Researcher: How does an antibody grip a helical surface where acidic and basic side chains lie among exposed hydrophobic ones? The target here is small ribosomal subunit protein bS20, from the Terrabacteria group.

Its sequence is: MANSKSAEKRIRVSERRRQRNRPFRSSARTLVKKAELAITAGDQGAAEEAVLTATRTLDRVASKGIIHRNNAARRKSRLMKKFNALDVSSVSSSAQA

The starting Fv is: VH: EVQLVESGGGLVQPGGSLRLSCAASGFSVSSFAMSWVRQAPGKGLEWVATITYSLDDTYYLDSVKGRFTISRDSSKNTLYLQMNSLRAEDTAVYYCAPHSLGPFSYWGQGTLVTVSS VL: DIQMTQSPSSLSASVGDRVTITCKASQNINGFLAWYQQKPGKAPKTLIYLASKLQTGVPSRFSGSGSGTDFTLTISSLQPEDFATYFCLQYYSYEETFGQGTKVEIK

Folding the sequences together gives this model.
């Protein structure tokens, strides 16, 4: 019966796709966490570069269909809120030394 | 105080080479992504090349790929632009600046490159 | 490749006028936009970074706004020293892109 074999095939294809995409998804999550840590540390140069790297990676994985574009947009929005709230005076003092 | 001083410009014939230097003080060129930007006489600003912070990945304007090389020397706190196979359209004032345009985004005074027979 | 379209290309205004210059990006640049001022024969000077943050030493009559693809530089009360050409820059990509520039002439 084609229904049972079709279901098994769809499961195998879905799992193969999930395994292929795991490194990209994990990398995006790791880069977002790294950017959040750099923001918390207050290092303006490191924070800005880390935020750029994370947001570009989220855009890339969304364009490849690895994550939903709404998920990417939500994560970028949360990250940019944290980055924009970074104390400018603290960042200026740290970087002007 | 943050300072950027570009040097190495001059008059050169088409097909020639020059190496531009950007000496930095007040911050480390190895702690930021760094860029070269140029401005032809009477024209707007044009990005030329970027070198990234952590892996020294390089990016180039299409028209200079294969001819220009951006690099840096941490021990001299200096950014470089090696320009080979120069053409008349490369005539411009060349500036260096951090790519990360936070409160340390400063421009030097630039160095003039003239490519002319 | 991210394209930046800046408008107008030139404008004339009187001292005290409110001046507005716009830049439109071909894709979302996530607020990674800067504004520069350049006077004849001088190096550019950074006015605004991250779309809306004022650089140290820049007068408060300058402000930046916008998000996504649409960005605005505003000069609330134009002064004689504001005669210059203004450029926007996206730096979301390591392949940076400048707008074409806006020449502001003081009458």
């Amino acid at each position: 019966m084609a229904n049972s074999k079709s279901a098994e095939k769809r499961i195998r294809v879905s799992e193969r796709r999930r395994q292929r995409n795991r490194p990209f998804r994990s990398s995006a999550r790791t880069l977002v966490k790294k950017a959040e840590l750099a923001i918390t540390a207050g290092d303006q140069g490191a924070a800005e570069e880390a935020v750029l790297t994370a947001t570009r990676t989220l855009d890339r994985v969304a364009s490849k269909g690895i994550i939903h574009r709404n998920n990417a947009a939500r994560r970028k929005s949360r990250l940019m809120k944290k980055f924009n709230a970074l104390d400018v005076s603290s960042v200026s003092s740290s970087a002007q030394a | 105080e943050v300072q950027l001083v570009e040097s190495g410009g001059g008059l050169v014939q088409p097909g020639g080479s020059l190496r531009l230097s950007c000496a930095a003080s007040g911050f480390s060129v190895s702690s930021f992504a760094m860029s070269w930007v140029r401005q032809a006489p009477g024209k707007g600003l044009e990005w030329v090349a970027t070198i990234t912070y952590s892996l020294d990945d390089t990016y180039y304007l299409d028209s200079v790929k294969g001819r220009f090389t951006i690099s840096r020397d941490s021990s001299k706190n200096t950014l470089y632009l090696q320009m080979n196979s120069l053409r008349a359209e490369d005539t411009a004032v060349y500036y260096c600046a951090p790519h990360s345009l936070g409160p340390f985004s400063y421009w030097g005074q630039g160095t003039l490159v003239t490519v002319s027979s | 490749d991210i394209q930046m379209t800046q408008s107008p290309s030139s404008l004339s205004a009187s001292v005290g006028d409110r001046v507005t210059i716009t830049c439109k990006a071909s894709q979302n640049i996530n607020g990674f936009l800067a504004w520069y001022q350049q006077k004849p024969g001088k190096a550019p000077k950074t006015l605004i970074y991250l779309a809306s943050k004022l650089q140290t030493g820049v007068p408060s009559r300058f402000s930046g706004s916008g998000s996504g693809t649409d960005f605005t530089l505003t000069i609330s009360s134009l002064q004689p020293e504001d005669f210059a050409t203004y450029f926007c820059l996206q730096y979301y990509s390591y392949e940076e892109t400048f707008g074409q520039g806006t020449k502001v002439e003081i009458k």

Modeller: It has to cover the hydrophobic groups without burying unpartnered charges. All structures and binding effects here are computed predictions, not measurements. Numbering is sequential along each chain; binder residues are marked heavy or light, and all others are the target's.

Initially, heavy F32, Y53 and P103 rest against target G45, E49 and Q44, respectively. Light F32 covers L52 and M80, light L50 meets F83, and light Y91 hydrogen-bonds to E48. Light Y92 lies along T55 and R56 and bonds to D59. Each mutant is compared with the parent, meaning the best design so far.

Researcher: What does heavy F104E + light N28Q do?

Modeller: Predicted affinity is about unchanged, so the parent stays. Neither residue at heavy 104 touches the target consistently, and light 28 only grazes K76 either way. Contacts with E48 and E49 appear elsewhere on the heavy chain, without evident benefit.

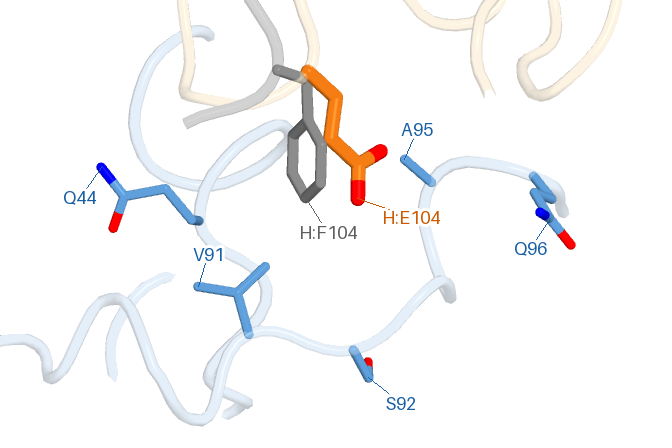
Heavy F104E is shown with the old side chain gray, the new one orange, and target residues including Q44 and V91 blue. Only one of the repeated predictions is pictured each time, with dashes for its possible hydrogen bonds; the text goes by what most predictions agree on, which may be fewer bonds.

Researcher: And light L50T?

Modeller: Predicted affinity rises, and this mutant becomes the parent. Threonine keeps the CDR-L2 contact with F83 and adds a hydrogen bond to E48, while light Y91 gains packing against E48. The gain plausibly comes from giving that carboxylate a polar partner, which leucine's side chain cannot offer.

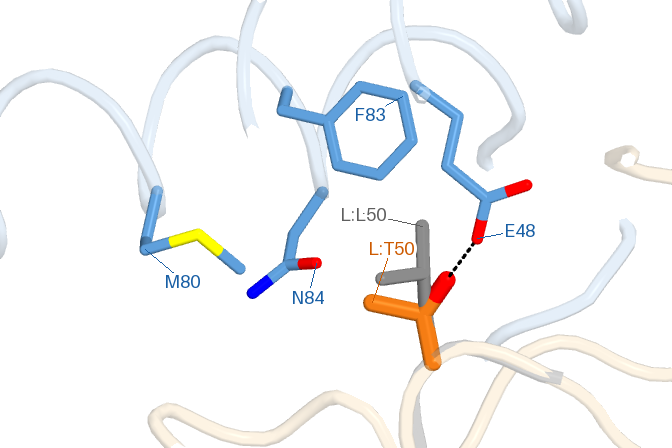
Light L50T is shown with target E48, M80, F83 and N84.

Researcher: What about light Y92Q, in CDR-L3?

Modeller: It is inferior by the score. Tyrosine lies against T55 and R56 and reaches D59, whereas glutamine hydrogen-bonds to T55 and the backbone of L52. The pose shifts, and packing is lost between light T50 and F83 and between light Y91 and E48. The new bonds apparently cannot make up for the ring.

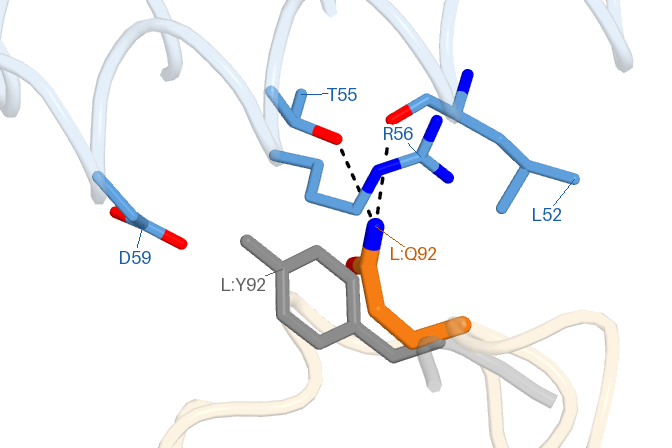
Light Y92Q appears beside target L52, T55, R56 and D59.

Researcher: How does heavy F32Y + heavy L55K + light F32L fare?

Modeller: Predicted affinity falls sharply, and no reliable bound arrangement emerges. In the parent, heavy F32 only brushes G45 and A46, heavy L55 has no consistent contact, and light F32 covers V51, L52 and M80. Shrinking that hydrophobic cover is a plausible cause, but the replacements cannot be separated.

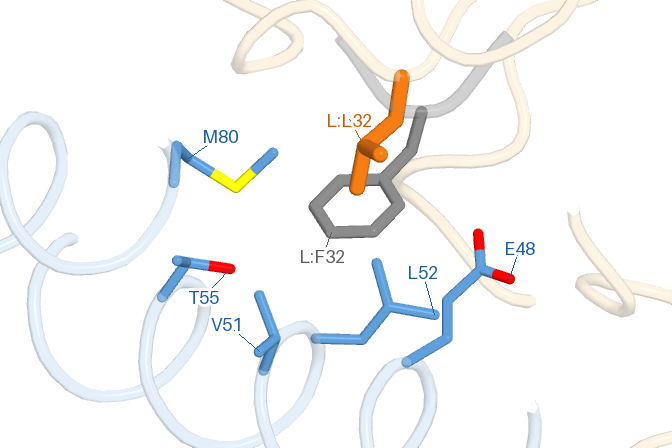
Light F32L is drawn with target V51, L52 and M80.

Researcher: Take light N30T + light Y94S.

Modeller: That mutant is far inferior by the score, and its placement is uncertain. In the parent, light N30 hydrogen-bonds to D59 and K76, while light Y94 lies against R56 and bonds to it. Shorter side chains may fail to reach those partners, though either replacement could be responsible.

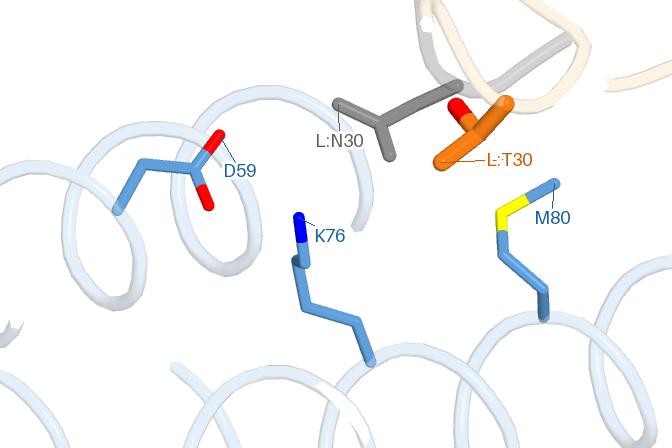
Light N30T is shown near target D59, K76 and M80.

Researcher: What happens with heavy H99F + light Y91L?

Modeller: It is about level by the score and is not carried forward. Heavy 99 trades a hydrogen bond to R56 for packing on L52. Light 91 gives up its bonds to E48 and R56 and now just grazes L52. As the pose shifts, the heavy chain gains contacts at Q44, A46 and E49, while light T50 loses E48 and F83. The gains and losses seem to cancel.

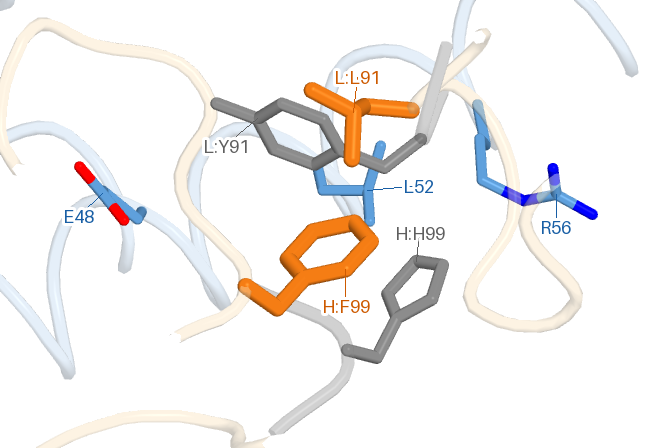
Light Y91L and heavy H99F appear with target E48, L52 and R56.

Researcher: And light Y92R?

Modeller: Predicted affinity falls a long way. Arginine could in principle pair with D59, but it would also put a positive charge beside R56, where the tyrosine ring rests. That is an inference, since the mutant has no dependable pose.

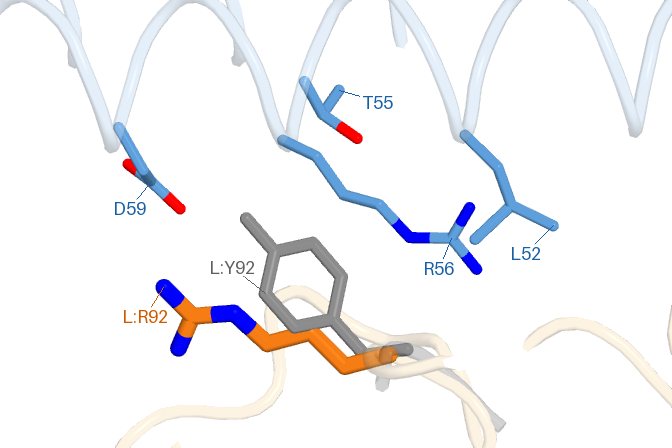
Light Y92R is drawn beside target T55, R56 and D59.

Researcher: What does light Y94D give?

Modeller: A mutant far inferior by the score, with no trustworthy placement. Aspartate might seem suited to R56, but it lacks the reach and broad face with which the parent's tyrosine bonds to and covers that arginine. Shape may matter more here than opposite charge.

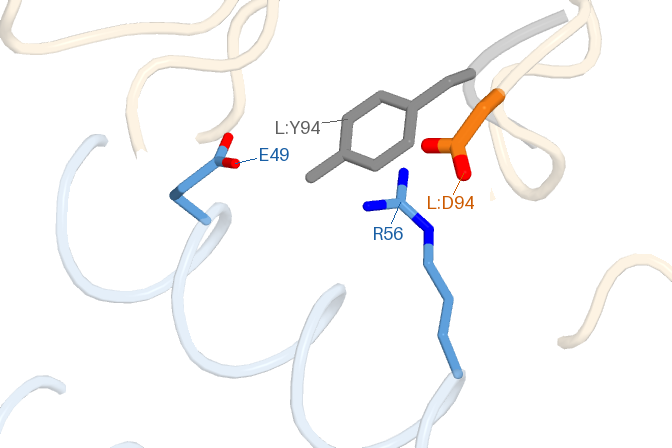
Light Y94D is shown with target E49 and R56.

Researcher: How about heavy F32Q + heavy S100E?

Modeller: Predicted affinity falls steeply, and the new contacts cannot be read with confidence. The parent's heavy F32 only skims the target, but heavy S100 hydrogen-bonds to E49. Glutamate there would exchange a hydroxyl for a like charge, so repulsion is plausible, although the pair does not isolate it.

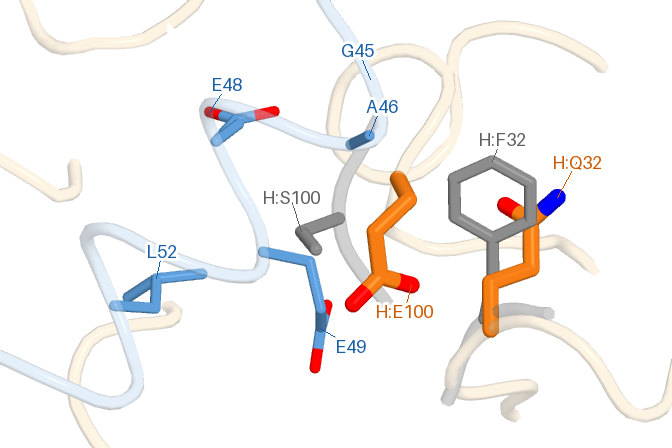
Heavy S100E and heavy F32Q appear near target G45, A46, E48 and E49.

Researcher: And heavy Y53H + light Y92D?

Modeller: By the score it is far inferior, without a settled pose. Heavy Y53 rests on E49 in the parent. At light 92, aspartate removes the ring lying on T55 and R56 and brings an acid near D59. That fits the other losses at this position, but the histidine may contribute.

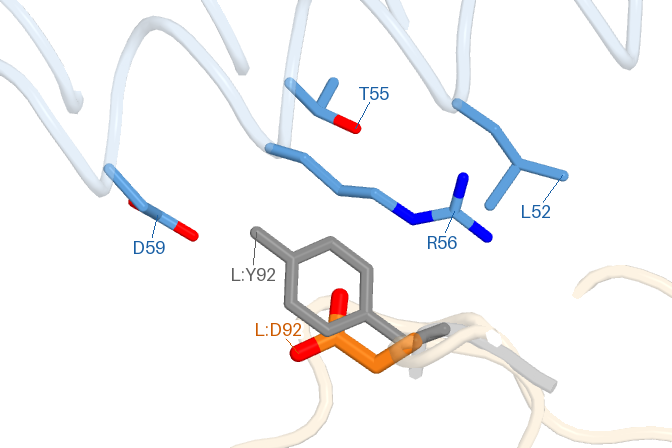
Light Y92D is shown beside target T55, R56 and D59.

Researcher: What comes of light T50R + light T56V + light Y91L?

Modeller: Predicted affinity rises greatly, and all three replacements pass into the new parent. Light R50 gives up threonine's bond to E48 but still lies on F83, adding a hydrogen bond to N84 and a salt bridge with D87. Arginine's long aliphatic stem and charged tip seem well matched to that patch.

Light 56 makes no consistent contact before or after, and light L91 loses tyrosine's bonds, merely brushing L52. The pose shifts, bringing heavy F32 onto Q44 and heavy Y53 to D43 and A46, while light Y92 leaves T55. Arginine offers the most visible explanation, but no mutant tests it alone.

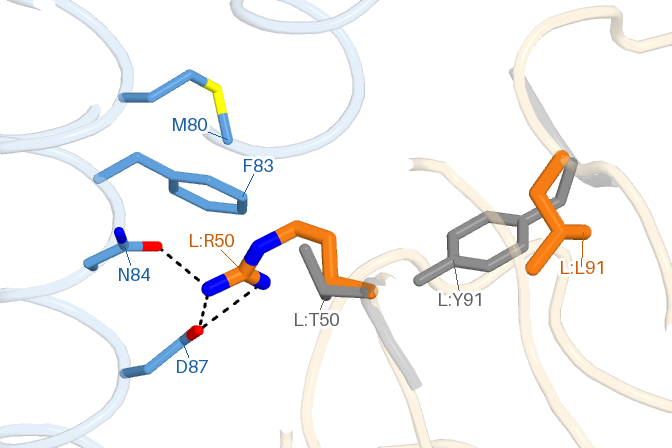
Light T50R and light Y91L are drawn with target M80, F83, N84 and D87.

Researcher: What about heavy L101G, in CDR-H3?

Modeller: There is a large fall in predicted affinity. The backbone hydrogen bond to E48 survives, but leucine's packing against E48 and F83 disappears. The side chain therefore appears important, and glycine may also loosen the loop.

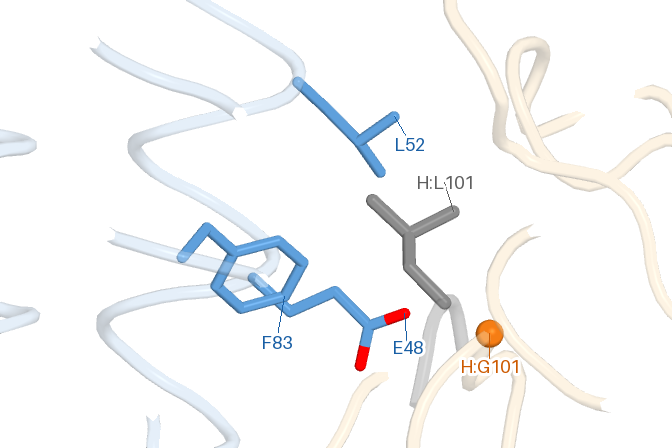
Heavy L101G appears with target E48, L52 and F83.

Researcher: And heavy Y53P, in CDR-H2?

Modeller: Predicted affinity holds about steady, and the parent is retained. Proline keeps the packing on E49 but loses A46 and the hydrogen bond to D43, while heavy P103 gains contact with D87. Tyrosine's extra contacts seem dispensable, or are compensated.

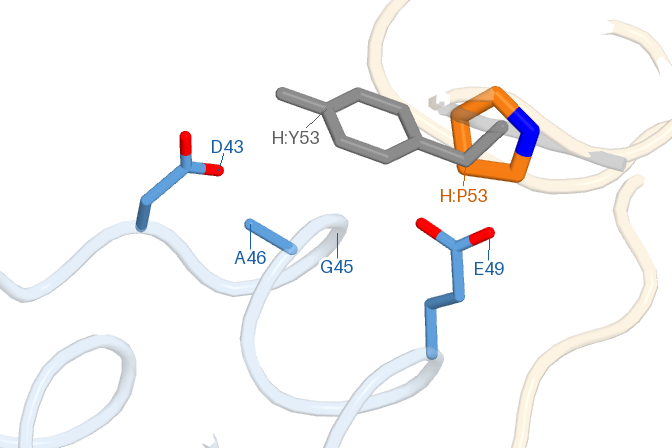
Heavy Y53P is shown with target D43, G45, A46 and E49.

Researcher: How does heavy S31I + light N30R do?

Modeller: It is far inferior by the score, and its bound geometry is unresolved. In the parent, heavy S31 just grazes G45 and A46, whereas light N30 sits against T55 and bridges D59 and K76. Arginine might crowd that space or repel K76, though the isoleucine cannot be ruled out.

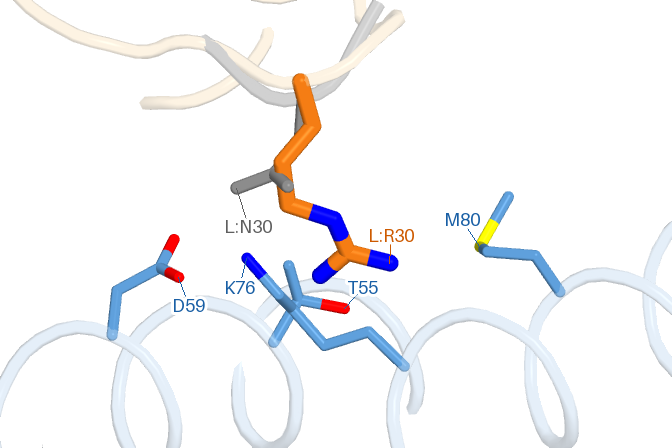
Light N30R is drawn near target T55, D59, K76 and M80.

Researcher: Take heavy Y53H + light F32T.

Modeller: Predicted affinity falls heavily. Histidine loses the bond to D43, but keeps its packing on A46 and E49 and adds hydrogen bonding to E49. Light T32 scarcely reaches L52, where phenylalanine covers L52, T55 and M80. Uncovering that patch is the likelier cause, though it is not isolated.

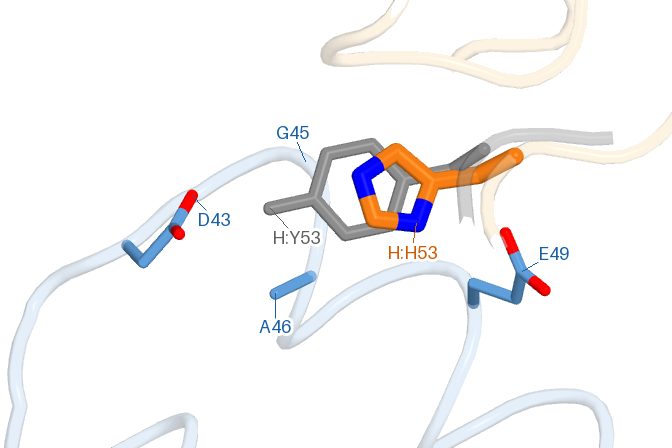
Heavy Y53H appears beside target D43, A46 and E49.

Researcher: What does heavy G102N do?

Modeller: This mutant is inferior by the score. Glycine bonds to E48 through its backbone; asparagine uses its side chain instead and also touches V88. Neighbouring heavy L101 loses its packing on E48, suggesting that the added bulk disturbs the loop's close fit.

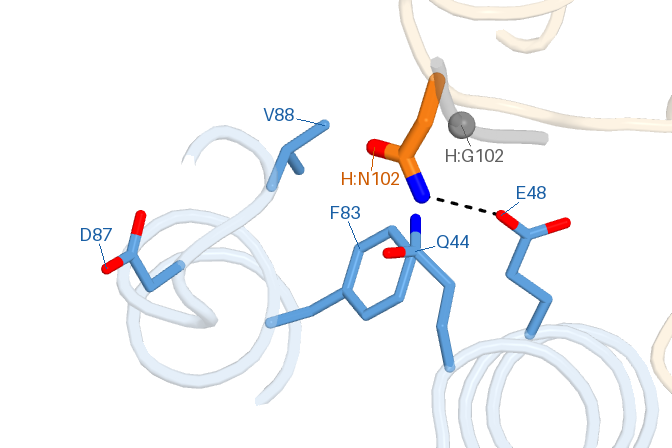
Heavy G102N is shown with target E48, F83, D87 and V88.

Researcher: And heavy Y53I + light G31V?

Modeller: The pair is superior by the score and becomes the parent. Isoleucine gives up D43 and A46, but lies against G45 and E49 and makes a backbone hydrogen bond to E49. Light V31 brushes M80, where glycine has no consistent contact. A closer fit at either position could explain the gain.

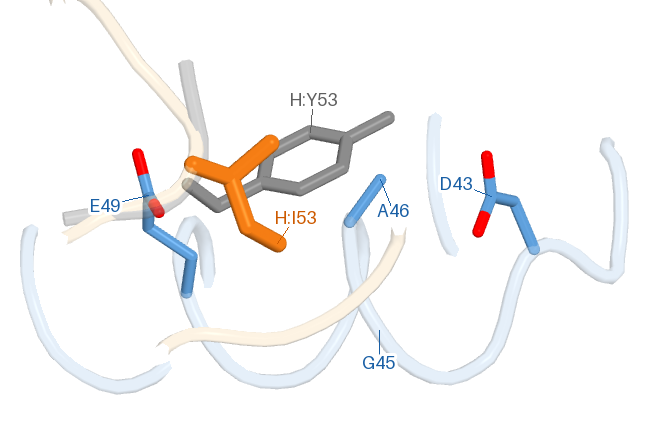
Heavy Y53I is drawn with target D43, G45, A46 and E49.

Researcher: What happens with light R50L + light Y92N + light S93D?

Modeller: Predicted affinity falls sharply, so the parent stands. Light L50 keeps F83 but loses the bonds to N84 and D87. Light N92 only skims L52 and R56 and no longer reaches D59. Light D93 turns serine's glancing contact with R56 into a salt bridge, which apparently cannot offset those losses.

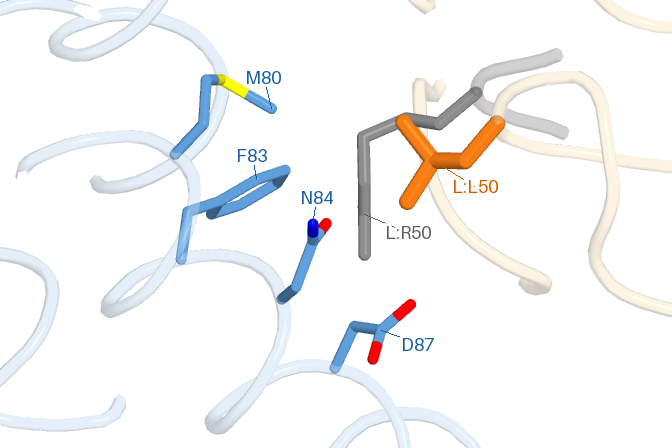
Light R50L appears with target M80, F83, N84 and D87.

Researcher: Which design is best overall?

Modeller: The one carrying heavy Y53I + light G31V + light L50R + light T56V + light Y91L relative to the start. Its predicted affinity is far higher, and its interface is modelled with confidence.

Its sequence is: VH: EVQLVESGGGLVQPGGSLRLSCAASGFSVSSFAMSWVRQAPGKGLEWVATITISLDDTYYLDSVKGRFTISRDSSKNTLYLQMNSLRAEDTAVYYCAPHSLGPFSYWGQGTLVTVSS VL: DIQMTQSPSSLSASVGDRVTITCKASQNINVFLAWYQQKPGKAPKTLIYRASKLQVGVPSRFSGSGSGTDFTLTISSLQPEDFATYFCLQLYSYEETFGQGTKVEIK

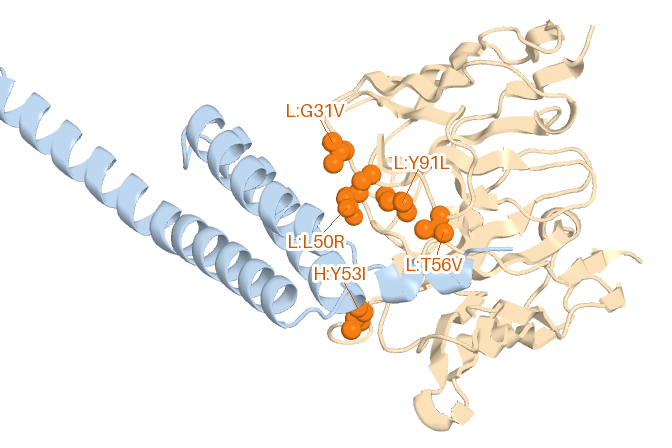
The whole final complex is shown with the target pale blue, the binder pale orange, and side chains that differ from the start as orange spheres.

Researcher: So what does this target want from a binder?

Modeller: On the light chain, the predictions favor aromatic cover with well-placed polar groups: light F32 over L52, T55 and M80, light Y92 against R56 and bonded to D59, and light Y94, which ends up against L52. They also favor a compact amide at light 30, between D59 and K76, and arginine at light 50, spanning F83, N84 and D87. The support for light N30, F32 and R50 comes from combined replacements, so it is less direct.

On the heavy chain, they favor hydrophobic bulk at heavy 101 and glycine at heavy 102, both offering their backbones to E48. Heavy 53 is more tolerant, with tyrosine, proline and isoleucine all resting on E49, and heavy S54 adds hydrogen bonding to that glutamate.

They argue against exchanging the rings at light 32, 92 and 94 for smaller or charged side chains, stripping heavy 101 or enlarging heavy 102, and probably against putting acids beside E49 or D59. Charge looks most useful where the side chain also preserves the packing beneath it.